Researcher: The surface our nanobody covers is a mostly helical patch, with aromatic side chains among polar and charged ones, on an ArnR1-like winged helix-turn-helix domain-containing protein from Candidatus Bathyarchaeota.

The target sequence is: MNSWKDTTSKRRDKLGIVAEILEIAKEGTLKTQIMYRANLSFAQLNDYLKFMLKTSLLSKFSANGKEVYESTEKGIDFLQRHFELTELLKENENGKNGVKIPPQNLFKKT

The starting nanobody is: QVQLQESGGGLVQAGGSLRLSCAGSGRSFSDYDLAWFRQAPGKEREFVSSILVEDGILVYRDSVKGRFTIARDNAANAVYLQMNSLKPEDTAVYYCAAINVDIEYEYWGQGTQVTVSS

Predicted complex (target, then binder):
């Protein structure tokens, strides 16, 4: 049994939670929908939203009298990079992974 | 005294259906989101579905969307979860909750066991 995975699987890491929120908010969503879908406590919800607004990973605007949260361009870039990092940690099938050439398109966005 | 009481749990074969009910007492929950969560042994409690106070918006965990339906009855101070096409992975204790995010108040029931056999 791989004990390092058991340790990490007991809790989601903070960057993983940021990525989950960014995925949920790609097309705009309510604060309460973020809390439910990302499975957050009140304290976590407040801390993550505050951090993500301050770093401009999310934006907040009013629509139809409601506060809507939406992933920014920076947030979408973070989500892509987080996905790429997690792919590097996956175990390979024997003989399937050759030399990888980084996709230039993924690293040219600004 | 404010209470939420779940009922309707039980043992069902895969592919079957159950309807969970949650009755509120001690106060009206019309100003609260009503929600269902579940917890399987050795796992964290996870969100299943909610019906928001704002416009009655329905929220579902992706894995239950299309199979589960949430509904509220304000006159009965109650919320229901219709669970169709049940799978063994749906086996858990199901909890009813009344939640107001703005004032950070939450009320929880005691839970009802749902067991889905293959």
């Amino acid at each position: 049994m791989n004990s390092w995975k058991d340790t990490t699987s007991k809790r989601r890491d903070k960057l993983g939670i940021v990525a989950e929120i960014l995925e949920i908010a790609k097309e705009g969503t309510l604060k309460t929908q973020i809390m439910y879908r990302a499975n957050l406590s009140f304290a976590q919800l407040n801390d993550y939203l505050k951090f993500m607004l301050k770093t401009s990973l999310l934006s907040k605007f009013s629509a139809n009298g409601k506060e809507v949260y939406e992933s920014t361009e920076k947030g979408i870039d973070f989500l892509q990079r987080h996905f790429e990092l997690t792919e590097l940690l996956k175990e390979n099938e024997n003989g399937k992974n050759g030399v990888k050439i980084p996709p230039q398109n993924l690293f040219k966005k600004t | 005294q404010v209470q939420l009481q779940e009922s309707g749990g039980g043992l069902v074969q895969a592919g079957g259906s159950l309807r969970l009910s949650c009755a509120g007492s001690g106060r009206s929950f019309s100003d609260y989101d009503l929600a269902w969560f579940r917890q399987a042994p050795g796992k964290e409690r996870e969100f299943v579905s909610s019906i928001l106070v704002e416009d009655g918006i329905l929220v579902y965990r992706d894995s239950v969307k299309g199979r589960f339906t949430i509904a509220r009855d304000n006159a009965a101070n109650a919320v229901y979860l219709q669970m169709n096409s049940l799978k063994p992975e749906d086996t858990a204790v199901y909890y009813c909750a009344a939640i107001n995010v703005d004032i950070e108040y939450e009320y929880w029931g005691q839970g009802t066991q749902v067991t889905v056999s293959s």

How do they fit together?

Modeller: All the structures and binding changes here come from computation, not measurement. Positions run sequentially along each chain, without antibody numbering. Target Tyr36 is surrounded by binder Asp33, Phe37, Phe47, Ser50, Leu52 and Ile99, while target Phe42 meets Ile99, Val101, Glu104 and Glu106 of the binder's CDR3 loop. This design is our initial parent sequence.

Researcher: Does changing binder serine 50 to arginine, asparagine 100 to tyrosine and tyrosine 105 to serine make the association less stable?

Modeller: Yes, it is predicted to be far less stable. Ser50 in CDR2 lies against target Tyr36, while Asn100 and Tyr105 only graze target Phe42. The mutant has no reliable placement. A long, charged arginine may crowd Tyr36, but the mutations cannot be judged separately.

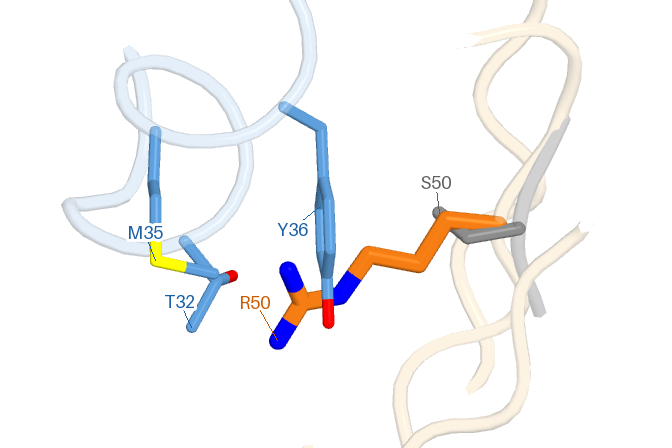
Serine 50 to arginine is overlaid on the parent's pose near target Thr32, Met35 and Tyr36, with the old side chain gray, the new one orange and target residues blue. These views use one predicted model apiece and draw its polar contacts as dashes; only those that persist from model to model count as bonds in the text.

Researcher: Is the glutamate 104 to glycine mutant predicted to be the better binder?

Modeller: No, predicted worse. Glu104 rests on target Phe42 and hydrogen-bonds to target Asn46. Glycine loses that bond and hardly reaches Phe42, and binder Ile99 and Glu106 lose their packing on the ring too. Removing the side chain may loosen this stretch of CDR3.

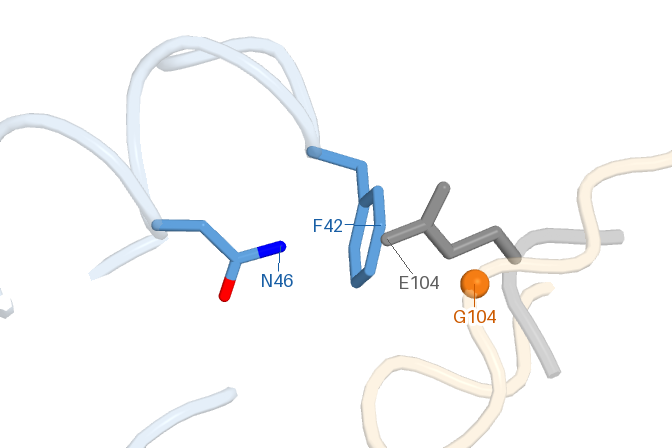
Glutamate 104 to glycine is shown beside target Phe42 and Asn46.

Researcher: If we built a mutant with aspartate 33 to histidine, valine 101 to isoleucine and glutamate 104 to asparagine, would it beat the parent sequence?

Modeller: Probably not; it is expected to fall far short. Asp33 in CDR1 hydrogen-bonds to target Tyr36, Val101 nestles against target Lys31, Thr32, Met35 and Phe42, and Glu104 reaches Phe42 and Asn46. With all of them altered, no convincing pose emerges, and the responsible mutation is unclear.

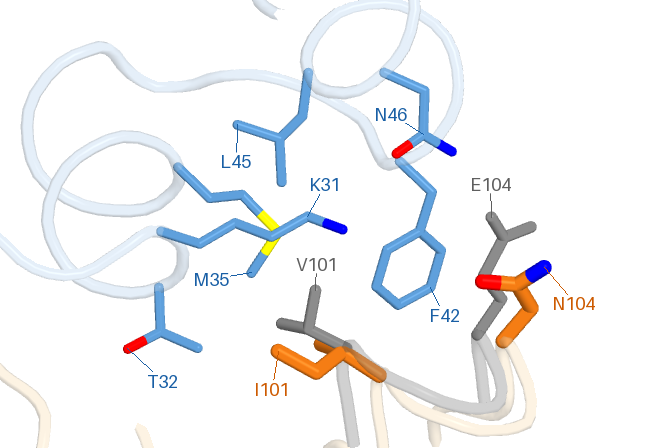
Valine 101 to isoleucine and glutamate 104 to asparagine are overlaid on the parent's pose near target Met35, Phe42 and Asn46.

Researcher: Is complex formation favoured or disfavoured by glutamate 104 to methionine?

Modeller: Neither; it is predicted to be about the same. Methionine gives up the hydrogen bond to target Asn46 but still lies on Phe42. Considering glycine's result, I infer that covering the ring matters more than that bond.

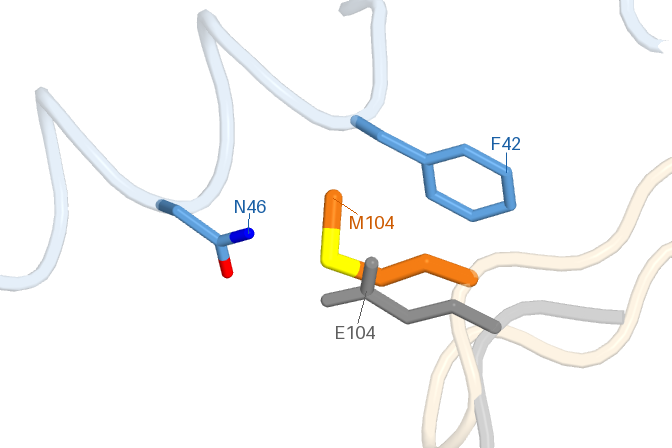
Glutamate 104 to methionine appears with target Phe42 and Asn46.

Researcher: Briefly, how do leucine 52 to phenylalanine, isoleucine 57 to methionine and isoleucine 99 to methionine together change binding?

Modeller: They severely erode predicted binding. Leu52 and Ile99 both press on target Tyr36, also touching Thr32 and Phe42 respectively, while Ile57 is peripheral. The mutant's position is uncertain. All the replacements are hydrophobic, so shape may be the difficulty.

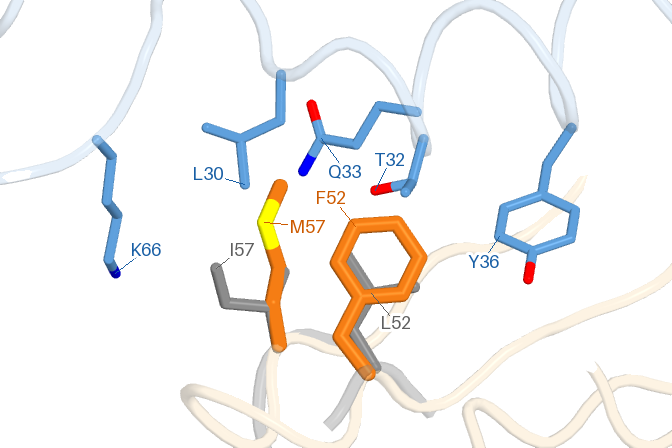
Leucine 52 to phenylalanine and isoleucine 57 to methionine are overlaid on the parent's pose near target Thr32, Gln33 and Tyr36.

Researcher: Does aspartate 33 to tryptophan alone destabilise the association?

Modeller: Yes, greatly, according to the prediction. Aspartate both packs against target Tyr36 and hydrogen-bonds to it, whereas tryptophan leaves no dependable pose. Its large ring cannot accept a hydrogen bond as a carboxylate does, and may not fit either.

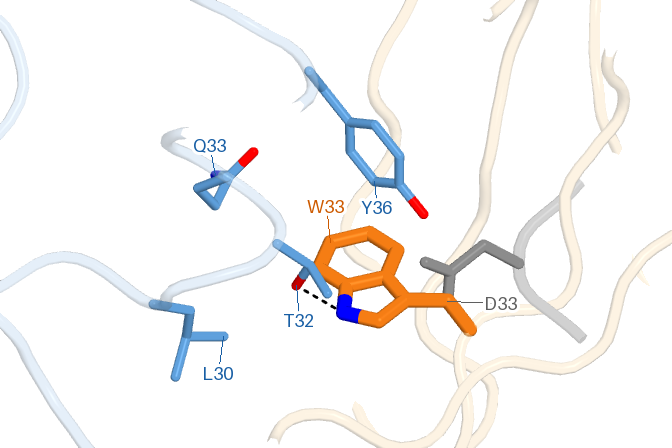
Aspartate 33 to tryptophan is shown near target Leu30, Thr32, Gln33 and Tyr36.

Researcher: Is a mutant with valine 59 to glutamine, isoleucine 99 to leucine and glutamate 104 to valine predicted to bind better?

Modeller: No, predicted much worse. Val59 in CDR2 leans on target Arg37, Ile99 spans Tyr36 and Phe42, and Glu104 helps cover Phe42. The mutant cannot be placed with confidence. Altered packing around both rings is a plausible cause, though no mutation is isolated.

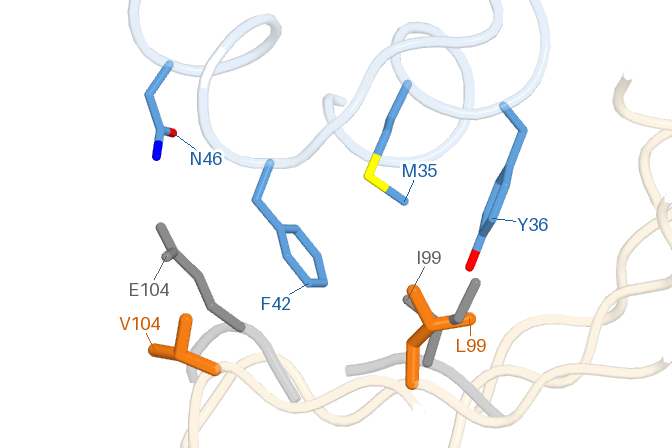
Isoleucine 99 to leucine and glutamate 104 to valine are overlaid on the parent's pose near target Tyr36, Phe42 and Asn46.

Researcher: Would tyrosine 105 to tryptophan, if built, outdo the parent sequence?

Modeller: Probably not; they are expected to be even. Both side chains only brush target Phe42, so the larger ring seems to find nothing more to pack against.

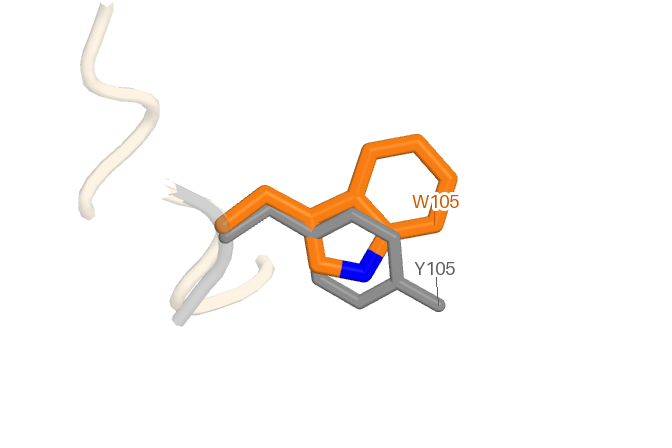
Tyrosine 105 to tryptophan is shown with no target residue near enough to draw.

Researcher: Do asparagine 100 to aspartate, isoleucine 103 to arginine and glutamate 104 to proline together favour or disfavour the complex?

Modeller: They disfavour it in the prediction, and the nanobody shifts. Pro104 lands on target Leu30 and Val68 instead of Phe42 and Asn46, Asp100 grazes Gln33, and position 103 still has no lasting contact. Binder Arg45 loses its backbone hydrogen bond to target Asn39, binder Asp55 its salt bridge to target Lys66, and Ile99 its packing on Phe42. Proline could be reshaping the loop, but the charge changes may contribute.

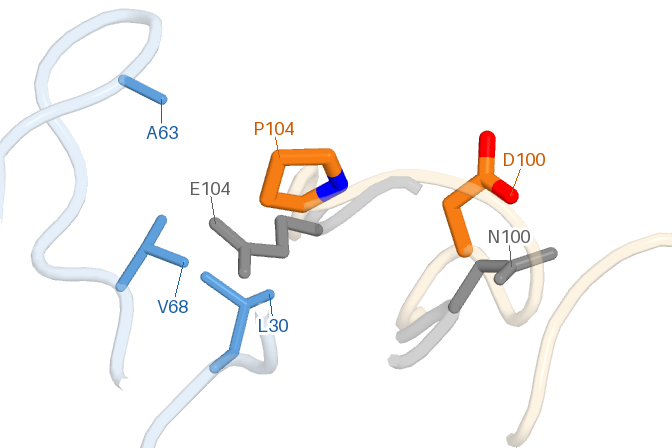
Glutamate 104 to proline and asparagine 100 to aspartate are shown near target Leu30, Ala63 and Val68, with the old binder overlaid on the new pose.

Researcher: What does valine 101 to alanine do to binding?

Modeller: It sharply erodes predicted binding. Valine fills the space beside target Lys31, Thr32, Met35 and Phe42, and with alanine no credible pose remains. A lone methyl group probably leaves that largely nonpolar spot underfilled.

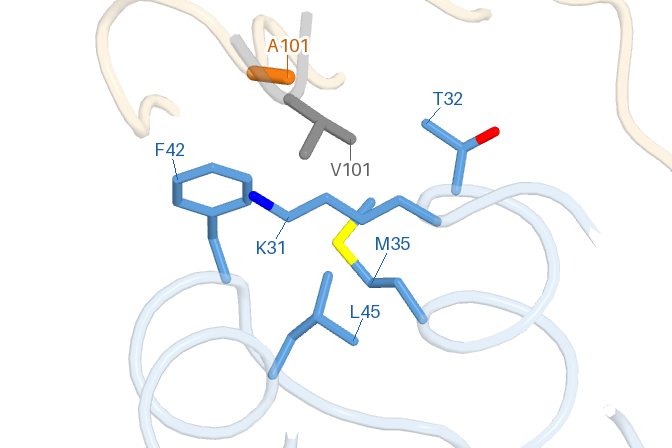
Valine 101 to alanine is shown among target Lys31, Thr32, Met35, Phe42 and Leu45.

Researcher: Does glutamate 104 to tyrosine make the association less stable?

Modeller: No, predicted stability is about the same. Like methionine, tyrosine keeps the packing on target Phe42 without the hydrogen bond to Asn46. The negative charge appears dispensable here.

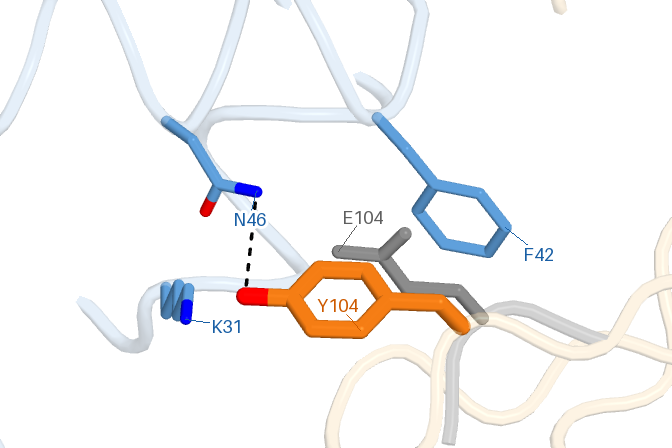
Glutamate 104 to tyrosine appears beside target Lys31, Phe42 and Asn46.

Researcher: Do aspartate 33 to serine, aspartate 55 to tyrosine and glutamate 104 to tryptophan give a better predicted binder?

Modeller: No, a far worse one. They remove the carboxylates that meet target Tyr36, Lys66 and Asn46, and the mutant finds no trustworthy pose. Since position 104 tolerates tyrosine, I suspect the aspartates, although tryptophan could also be too large.

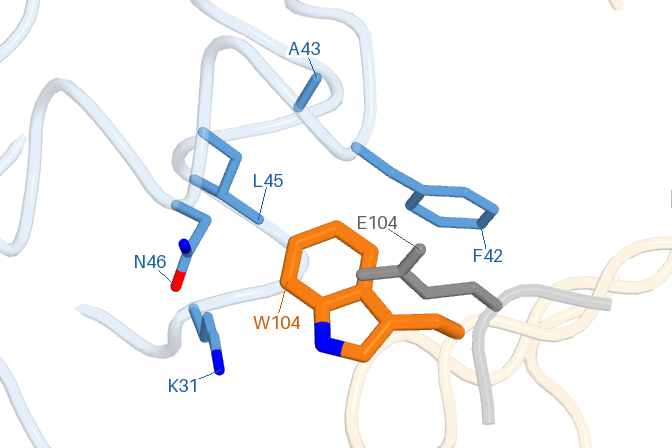
Glutamate 104 to tryptophan is shown near target Lys31, Phe42, Leu45 and Asn46.

Researcher: Suppose we made isoleucine 57 to glycine, isoleucine 99 to valine and valine 101 to glutamate. Would that beat the parent sequence?

Modeller: Probably not; its predicted binding falls far behind. Ile57 only skims the target, but Ile99 and Val101 pack around target Tyr36, Met35 and Phe42. The mutant's placement is unresolved. Burying a charge at 101 is likely costly, and shortening 99 may add to that.

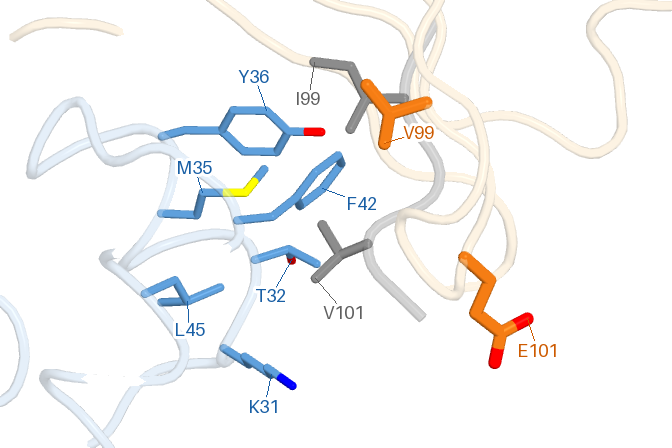
Valine 101 to glutamate and isoleucine 99 to valine are overlaid on the parent's pose near target Met35, Tyr36 and Phe42.

Researcher: Is complex formation favoured or disfavoured by tyrosine 105 to threonine?

Modeller: Neither; the prediction is essentially unchanged. Threonine, like tyrosine and tryptophan, makes only glancing contact with target Phe42, which suggests that size matters little here.

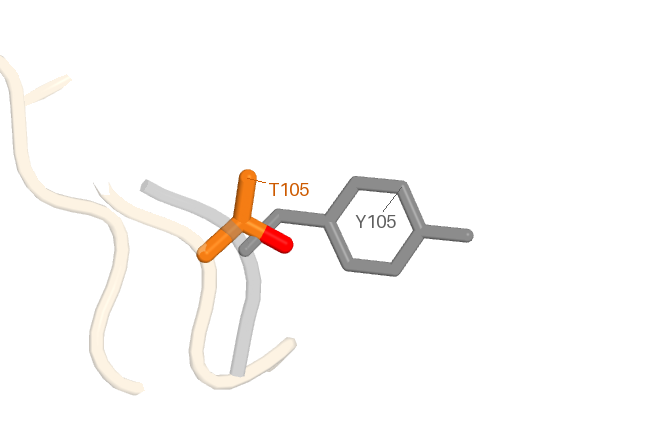
Tyrosine 105 to threonine is shown without target residues, as none lies close enough.

Researcher: What do aspartate 33 to leucine, leucine 52 to phenylalanine and aspartate 55 to methionine do to binding?

Modeller: They weaken predicted binding drastically. The new side chains cannot reproduce Asp33's hydrogen bond to target Tyr36 or Asp55's salt bridge to target Lys66, and phenylalanine adds bulk where Leu52 meets Tyr36. No well-defined pose results, so extra hydrophobicity seems a poor substitute.

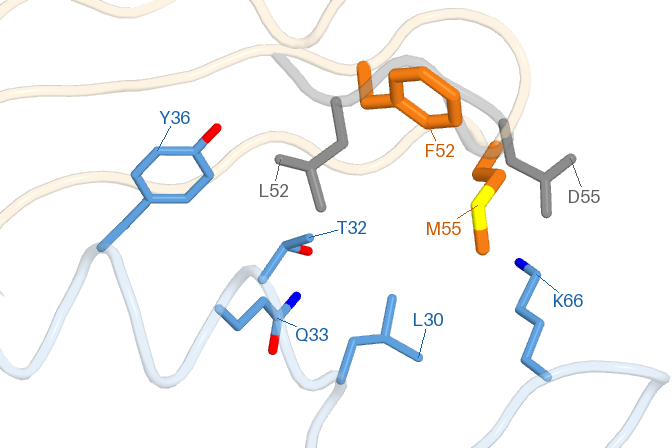
Aspartate 55 to methionine and leucine 52 to phenylalanine are overlaid on the parent's pose near target Thr32, Tyr36 and Lys66.

Researcher: Does asparagine 100 to isoleucine make the association less stable?

Modeller: No, it is predicted to become more stable, and this mutant becomes the parent sequence. Both residues scarcely touch target Phe42, so the contacts do not explain the gain. A beta-branched side chain might steady CDR3 between Ile99 and Val101, but that is conjecture.

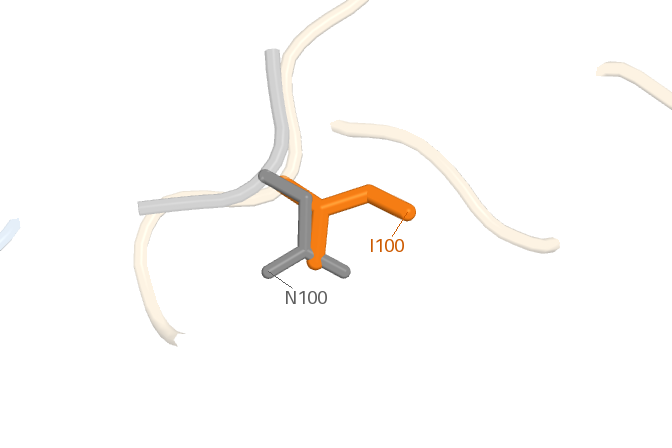
Asparagine 100 to isoleucine is shown with no target residue within drawing range.

Researcher: With Ile100 in place, is isoleucine 99 to valine predicted to bind better?

Modeller: No, predicted worse, so Ile99 stays. Isoleucine touches both target Tyr36 and Phe42, while valine keeps only Phe42. Being one carbon smaller, it apparently cannot span the rings.

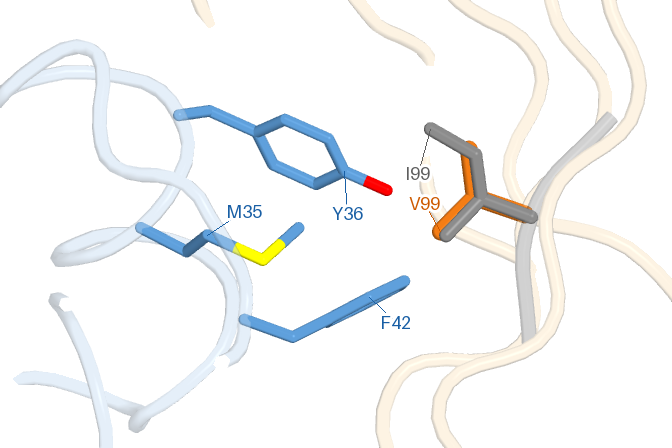
Isoleucine 99 to valine is shown beside target Met35, Tyr36 and Phe42.

Researcher: If built, would valine 53 to serine, isoleucine 57 to alanine and valine 101 to phenylalanine beat the parent sequence?

Modeller: Most likely, yes; predicted binding improves, and all three are kept. In the parent sequence Val101 touches target Thr32, Met35 and Phe42, and phenylalanine extends this to Lys31 and Leu45. Position 53 stays clear of the target, and Ala57 gives up faint contacts with Leu30 and Gln33. Elsewhere, binder Glu44 gains a salt bridge to target Arg12, and binder Val59 packs on Gln33. Fuller packing at 101 is a plausible explanation, but no mutant isolates it.

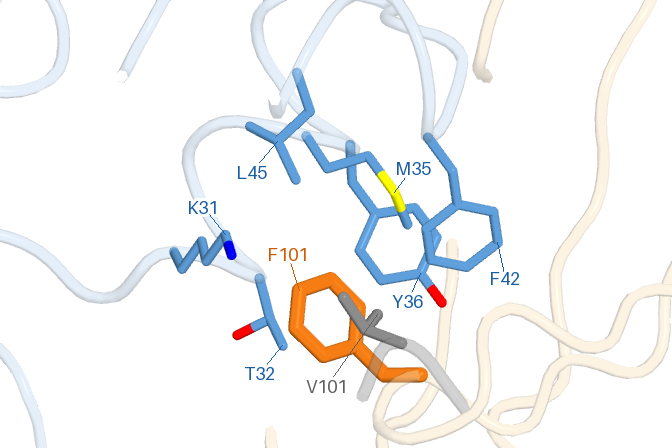
Valine 101 to phenylalanine is shown among target Lys31, Thr32, Met35, Tyr36, Phe42 and Leu45.

Researcher: Which design is best overall?

Modeller: The one carrying Ser53, Ala57, Ile100 and Phe101. It is predicted to bind far better than the starting nanobody, with moderate confidence in its interface.

Its sequence is: QVQLQESGGGLVQAGGSLRLSCAGSGRSFSDYDLAWFRQAPGKEREFVSSILSEDGALVYRDSVKGRFTIARDNAANAVYLQMNSLKPEDTAVYYCAAIIFDIEYEYWGQGTQVTVSS

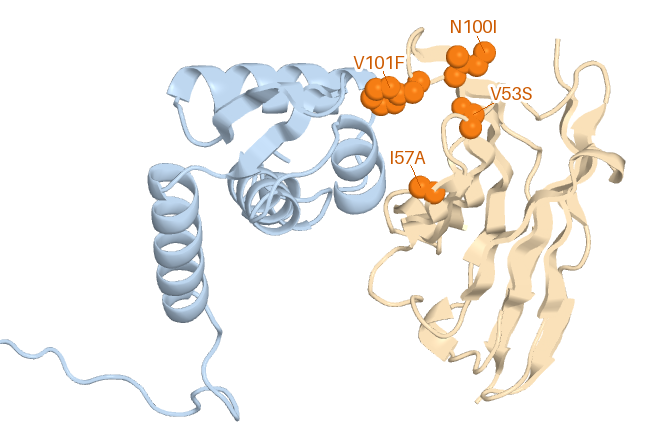
The whole final complex is shown with the target pale blue, the binder pale orange and side chains that differ from the start as orange spheres.

Researcher: What does this target want from a binder?

Modeller: The predictions favour close packing around target Tyr36 and Phe42. On the binder, that means Asp33 hydrogen-bonding to Tyr36, with Phe47, Ser50 and Leu52 alongside, and isoleucine at 99 spanning both rings. Position 101 suits a substantial hydrophobic side chain, phenylalanine in the best design. Position 104 needs to cover Phe42, which glutamate, methionine and tyrosine do comparably. Isoleucine is favoured over asparagine at 100, while 105 is permissive.

Around that core, the best model pairs binder Glu54 and Asp55 with target Lys66, Glu44 with Arg12, and the backbone at Arg45 and Phe47 with Asn39, though none of these is tested alone.

The predictions argue against tryptophan at 33, valine at 99, alanine at 101 and glycine at 104. More tentatively, because the evidence comes from combined mutations, they discourage added bulk at 50 or 52, losing the charge at 55, glutamate at 101 and proline at 104.